# Tuning a minibinder for a bacterial Pleckstrin homology domain

The target is a bacterial Pleckstrin homology domain-containing protein from Peptostreptococcaceae.

Target sequence: MFGFGKRKSKEVVPVGLKDLNKKEIEIHNLLQEKVKDYLLDDEAVYQEGRLMKTSYFATNKRIITIFAASNKLRGVQVNSYYYSNMVGVKYNEGLSKKLNYDIITIDLKGTIEKLTIQLPAEVTREMYKTISEYISVNNI

Starting binder sequence: SKRRRQLIMMEMFQKAQNEKALLLVAVDEARAAGDEERASRLQAQLREVERQLIELMKIDDDDD

Structure prediction before any mutation:
Amino acid sequence: MFGFGKRKSKEVVPVGLKDLNKKEIEIHNLLQEKVKDYLLDDEAVYQEGRLMKTSYFATNKRIITIFAASNKLRGVQVNSYYYSNMVGVKYNEGLSKKLNYDIITIDLKGTIEKLTIQLPAEVTREMYKTISEYISVNNI
Amino acid sequence: SKRRRQLIMMEMFQKAQNEKALLLVAVDEARAAGDEERASRLQAQLREVERQLIELMKIDDDDD
Repeated sequence: MFGFGKRKSKEVVPVGLKDLNKKEIEIHNLLQEKVKDYLLDDEAVYQEGRLMKTSYFATNKRIITIFAASNKLRGVQVNSYYYSNMVGVKYNEGLSKKLNYDIITIDLKGTIEKLTIQLPAEVTREMYKTISEYISVNNI
Repeated sequence: SKRRRQLIMMEMFQKAQNEKALLLVAVDEARAAGDEERASRLQAQLREVERQLIELMKIDDDDD
């Protein structure tokens, strides 16, 4: 029975969005729907967050990043960083007690450039566990 | 062209964001090692990257 009709439920703010203003949360929620168009058949998002106009999605296969500065979402760039292409992952706890944000730094095969993820510590820790798990199963 | 410039700006933003995160780590490591002179230099670099990010965030208004 469809009990909610067209009314949207009250906004629940996941930990990865906790310090964002309403506009940034709205953009992330639109990207959350958009990212489904890029997921593979057996792919699910485990953690998500947003910082500085970039939304991060950790799945069972990859980290997906989408840069979007507005809710129009035209011309967004969707990047995929498969766990099989990661050669190392580093975790740093944040320096400031005011900012409970931690940092993941990832080394990638075939480039000297690194992928960084900086999000509230709770979600960053869970992303690190996800990345570490799937790097280990590639048996390299 | 306008599309090409937008793509360049997005790439510059992503690189600056990565550099900010790397500098945050580097400042922490310098302070943990007691190297306050290096930490001060890295902190100055971090402030410059943060300023660059603020400017890049202004550029990405919706564009008709």

All structures and binding outcomes here are computed predictions, not measurements.

## Candidate 1

The reference, meaning the best design so far, is initially the starting binder. On its first helix, M10 touches target F67 and Q77, while Q17 hydrogen-bonds to target T54, Y56 and the L51 backbone. Do the replacements M10A and Q17T hurt or help predicted binding?

Prediction: They help, and both carry forward. A10 still touches target F67, and T17 rests against target M52. Binder L7 gains target Q77, while binder D60 loses target F67. The glutamine's hydrogen bonds appear dispensable, though neither replacement can be credited alone.

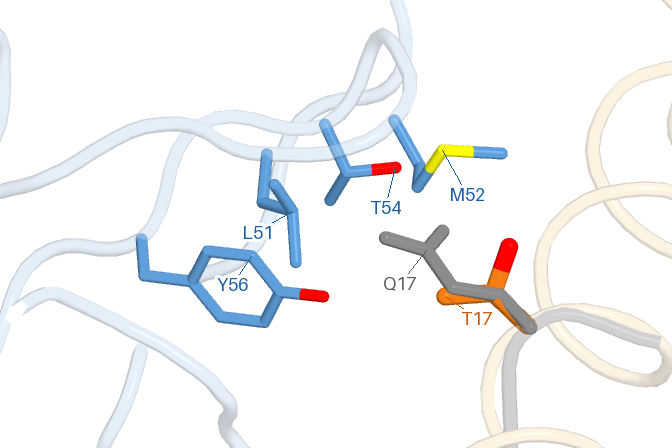
Q17T beside target L51, M52, T54 and Y56, with the old side chain gray, the new one orange and target residues blue. Dashes in these pictures mark polar contacts in a single prediction; a bond that most other predictions lack is treated as absent in the text.

## Candidate 2

On the first helix, binder Q14 grazes target T54, T65 and L115, and A21 sits against target I103 and T116. Is the variant with Q14E and A21Q expected to hold the target more tightly?

Prediction: Seemingly not; its grip loosens greatly, and the reference stays. No reliable bound arrangement emerges. Glutamine may be too large for the alanine's place against the target strands, or the new charge at position 14 may be unwelcome.

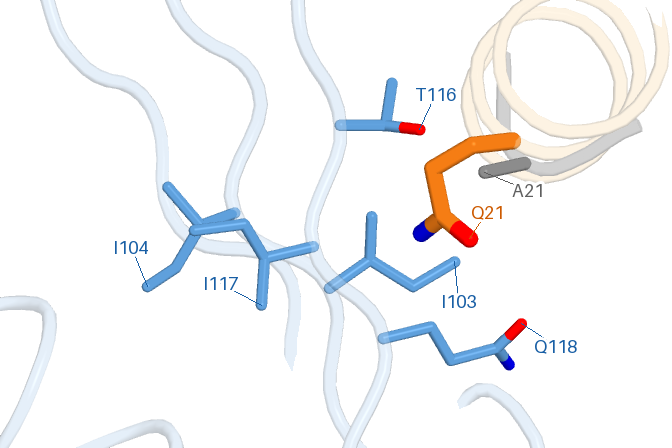
A21Q, laid onto the reference pose, near target I103, T116 and Q118.

## Candidate 3

Also on the first helix, binder R3 touches target G75, and F13 lies against target M52, K53 and F67. Which is predicted to bind more tightly, the reference or the variant with R3K and F13K?

Prediction: The reference, by far, so it stays. The variant cannot be placed with confidence. R3K is conservative, so suspicion falls on F13K, which trades a nonpolar ring for a positive charge beside target K53.

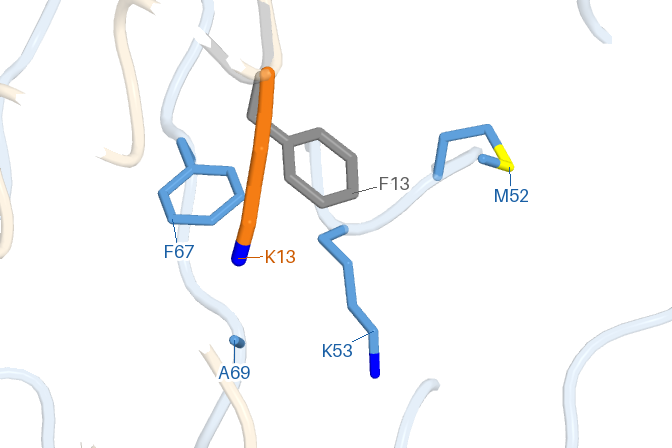
F13K, laid onto the reference pose, near target M52, K53 and F67.

## Candidate 4

Binder F13 contacts target M52, K53 and F67. Farther along the helix, L22 meets target K114 and T116, and V25 meets target N92 and I103. Would F13N, L22M and V25T be expected to raise or lower binding?

Prediction: Lower it sharply, most likely, and none is kept. The variant's position on the target is uncertain. F13N and V25T both make nonpolar contact residues polar, a plausible cost that cannot be separated from the effect of L22M.

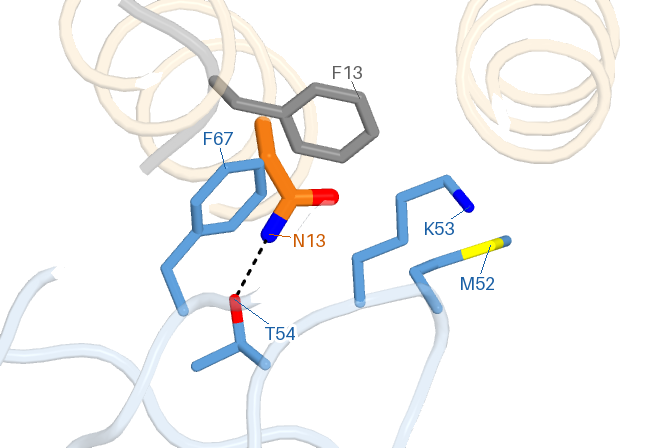
F13N with target M52, K53, T54 and F67.

## Candidate 5

Binder D28, on the first helix, touches target L95. On the second, E50 has no lasting target contact and M57 only brushes target M52 and K53. With D28H, E50Q and M57D, would you expect a stronger or weaker binder?

Prediction: Much stronger, and this becomes the reference. D57 forms a salt bridge with target K53, H28 still touches target L95, and Q50 remains unengaged. Binder Q14 now contacts target F67 and hydrogen-bonds to target Q77. Adding an acid beside a lysine and removing one beside a leucine could both contribute.

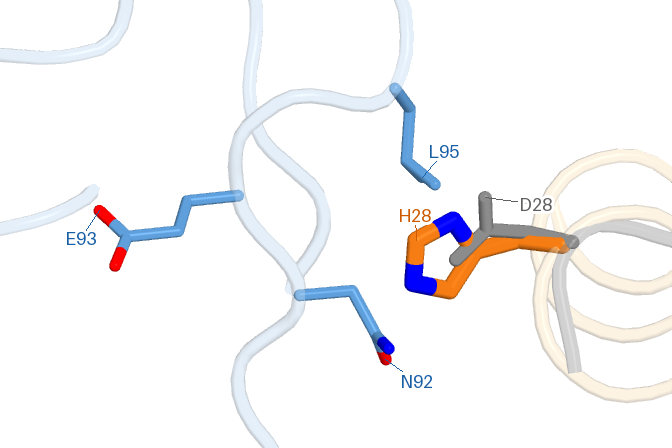
D28H with target N92, E93 and L95.

## Candidate 6

Binder H28 leans on target L95, and its neighbor E29 forms a salt bridge with target K90. What do H28Q and E29R do to the modelled strength of the complex?

Prediction: They weaken it and are dropped. Q28 keeps target L95 and hydrogen-bonds to the target E93 backbone, while binder D57 adds close contact with target K53. R29 merely grazes target N92. Losing the salt bridge, with a positive charge now near target K90, probably outweighs the gains.

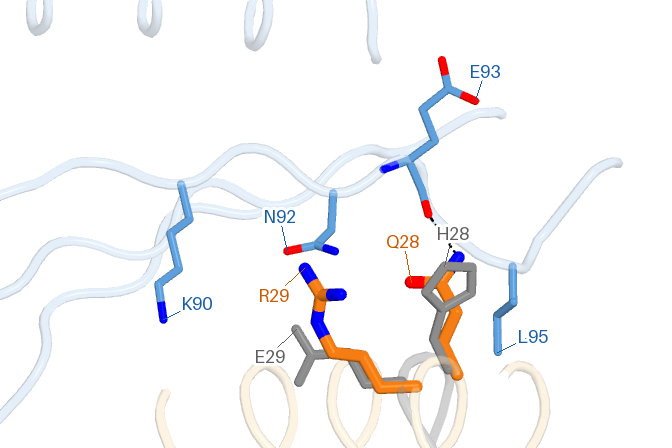
H28Q and E29R with target K90, N92, E93 and L95.

## Candidate 7

Binder H28 touches target L95, while D57 pairs with target K53. Say whether H28L with D57A hurts or helps predicted binding.

Prediction: The pair hurts badly, so the reference stands. L28 still reaches target L95, but A57 makes no lasting contact, and binder N18 fits less closely against target T116. The lost salt bridge is the likeliest cause, although H28L may share the blame.

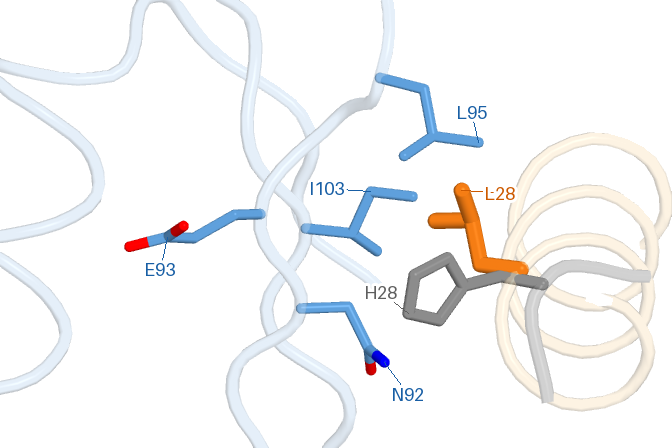
H28L with target N92, E93, L95 and I103.

## Candidate 8

Binder F13 lies against target M52, K53 and F67, and T17, a helical turn away, also touches target M52. Is the variant with F13M and T17Q predicted to hold on more tightly?

Prediction: Seemingly not; its grip loosens, and it is set aside. Both new residues keep their predecessors' partners, and Q17 does not recover the hydrogen bonds it made in the starting binder. The contacts do not explain the decline.

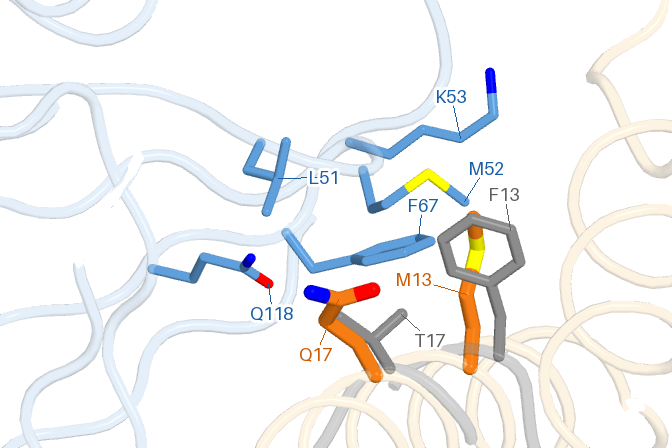
F13M and T17Q with target L51, M52, K53 and F67.

## Candidate 9

Binder L24, on the first helix, rests on I103 in a target strand. Compare the L24W variant with the reference: which is expected to bind more tightly?

Prediction: The reference does, by a wide margin, and it stays. W24 still touches target I103, but the binder shifts. Binder K20 gains a hydrogen bond to target Q118, while binder L22 loses target K114. The bulky indole probably cannot fit without displacing the helix.

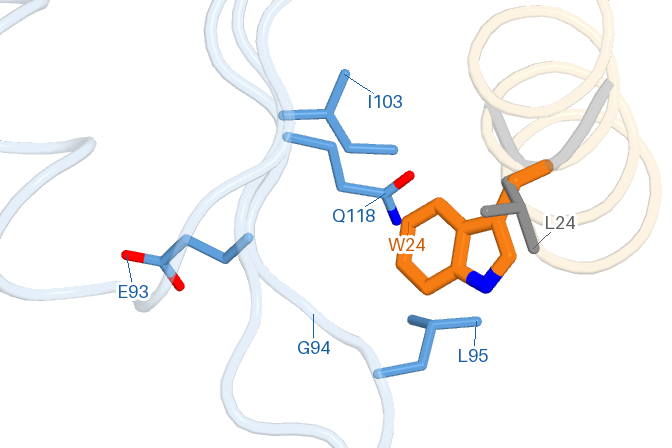
L24W with target L95, I103 and Q118.

## Candidate 10

On the first helix, binder E11 only skims target Q77. N18 nestles against target T116 and hydrogen-bonds to it, and also to the backbone of target K114 and T116. Would E11D and N18R be expected to raise or lower binding?

Prediction: Lower it, most likely, so neither is kept. D11 has no stable partner, and R18 exchanges the hydrogen bonds for a salt bridge with target E113. The short amide seems to suit this stretch of backbone better than a long, charged side chain.

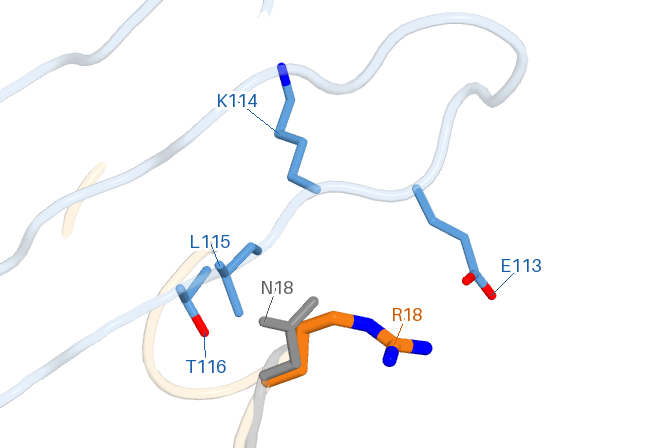
N18R with target E113, K114, L115 and T116.

## Candidate 11

Binder F13 contacts target M52, K53 and F67, while E29 and D57 form salt bridges with target K90 and K53, respectively. If F13L, E29Y and D57L were made, would you predict a stronger or weaker binder?

Prediction: Far weaker, and the reference is unchanged. There is no trustworthy placement from which to read contacts. Removing both acids from their lysine partners is a plausible cause, with the share of F13L unknown.

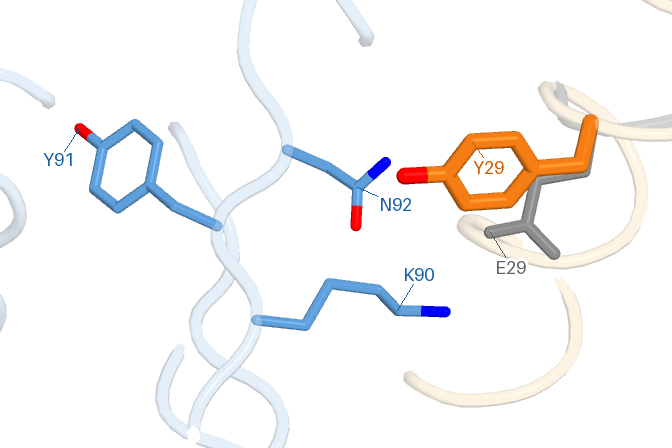
E29Y, laid onto the reference pose, near target K90, Y91 and N92.

## Candidate 12

Binder Q14 touches target F67 and hydrogen-bonds to target Q77, and V25 sits against target N92 and I103. What do Q14R and V25A do to the computed strength of the complex?

Prediction: They weaken it greatly and are discarded. The binder moves, R14 forms a salt bridge with target E113, and A25 scarcely reaches target N92. Alanine may leave a gap, and arginine may draw the helix out of position.

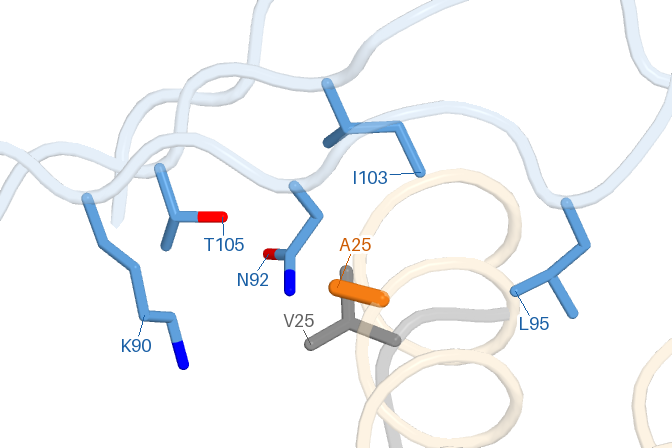
V25A with target N92, L95 and I103.

## Candidate 13

Binder D60, late in the second helix, forms a salt bridge with target K53 in the reference. Does D60L hurt or help predicted binding?

Prediction: It helps, and it joins the reference. L60 lies against target K53 and F67, while binder D61 takes up a salt bridge with that lysine. The gain probably comes from adding nonpolar contact while a neighboring acid preserves the charge pairing.

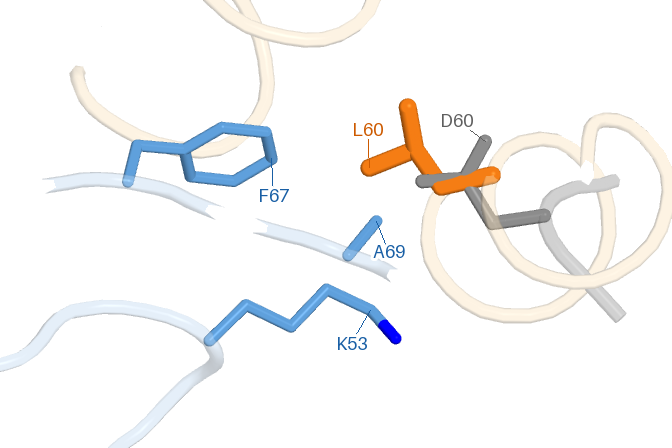
D60L with target K53, F67 and A69.

## Candidate 14

Binder F13 meets target M52, K53 and F67, and A21 meets target I103 and T116. Would you expect the variant with F13N and A21V to hold the target more tightly?

Prediction: Seemingly not; its grip is much looser, and the reference stays. N13 touches target F67 and hydrogen-bonds to the target M52 backbone, while V21 keeps alanine's partners. Binder L60 gains target A69, but binder Q14 loses its hydrogen bond to target Q77. Reduced nonpolar contact at position 13, crowding at 21, or both could be responsible.

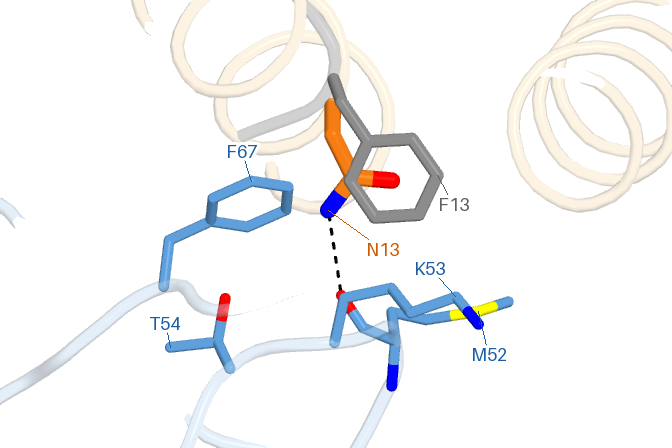
F13N with target M52, K53, T54 and F67.

## Candidate 15

Binder V25 now contacts target N92, L95 and I103. Which is predicted to bind more tightly, the V25I variant or the reference?

Prediction: Neither; they look equivalent, and valine is retained. I25 touches target N92 and I103 but no longer L95. The site seems to accept a slightly larger branched side chain without rewarding it.

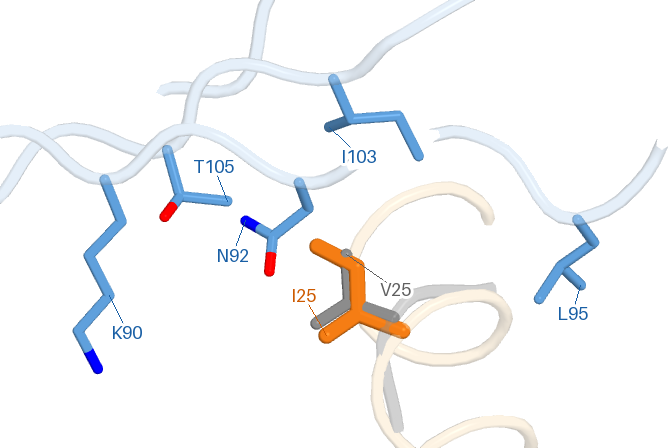
V25I with target N92, L95 and I103.

## Candidate 16

Binder F13 rests against target M52, K53 and F67, whereas V49, on the second helix, has no persistent target contact. Relative to the reference, would F13M and V49T be expected to raise or lower binding?

Prediction: Raise it, most likely, and both carry forward. M13 keeps the same partners and T49 remains unengaged, so the contacts leave the gain unexplained. F13M also appears in candidate 8, whose decline may therefore reflect T17Q or the different surrounding sequence.

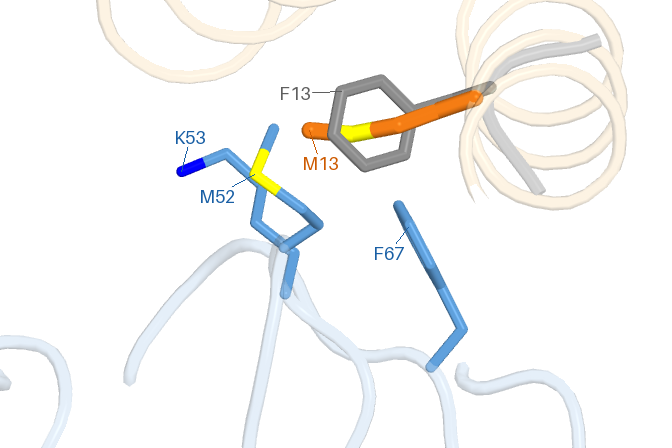
F13M with target M52, K53 and F67.

## Candidate 17

Binder L24 touches target I103, while binder I54, on the second helix, makes no consistent target contact. With L24R and I54A, would you predict a stronger or weaker binder?

Prediction: Weaker, so neither is adopted. R24 keeps target I103 and adds a hydrogen bond to target Q118, and A54 stays unengaged. A charged residue may suit the target isoleucine less well than leucine does, or I54A may loosen the binder's own fold.

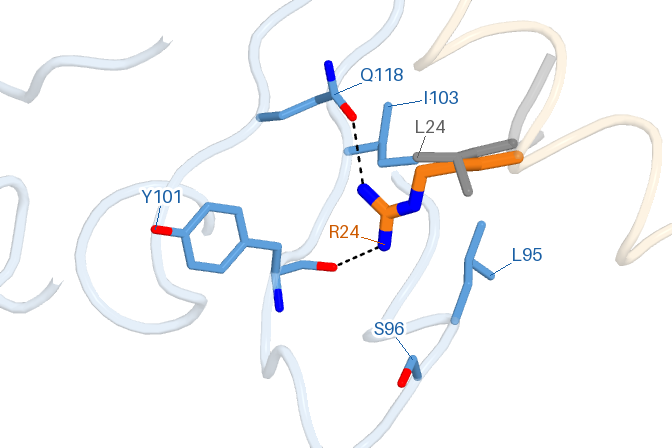
L24R with target L95, I103 and Q118.

## The resulting design

Candidate 16 is the overall best, with a confidently modelled interface and far better predicted binding than the start. It carries M10A, F13M, Q17T, D28H, V49T, E50Q, M57D and D60L.

Final binder sequence: SKRRRQLIMAEMMQKATNEKALLLVAVHEARAAGDEERASRLQAQLRETQRQLIELDKILDDDD

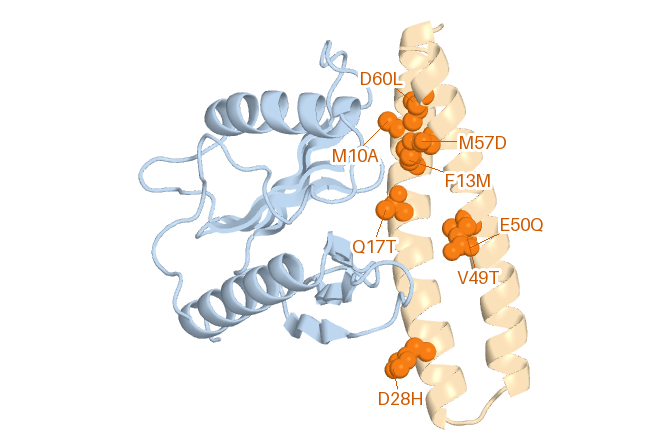
The whole final complex, with the target pale blue, the binder pale orange and side chains that differ from the start as orange spheres.

## What this target wants

The predictions favor nonpolar contact in two regions. Around target M52, K53 and F67, they favor methionine or phenylalanine at binder position 13 and leucine at 60, alongside binder A10, T17 and L53. Around target L95, I103 and T116, they favor modest sizes: alanine at binder position 21, leucine at 22 and 24, and valine or isoleucine at 25, with histidine nearby at 28.

The favored polar contacts come from amides and acids. Binder N18 hydrogen-bonds to target K114 and T116, and binder Q14 to target Q77. Binder E29 pairs with target K90, binder D57 and D61 with target K53, and binder D61 and D64 with target K23.

The predictions argue against tryptophan at binder position 24. Less certainly, because these replacements come in combinations, they disfavor lysine or asparagine at 13, enlarging 21, shrinking 25, and removing the acids at 29 and 57. They also caution against trusting a new polar contact on its own: arginine at 14, 18 or 24 gains one each time, yet each of those variants is predicted to bind more weakly.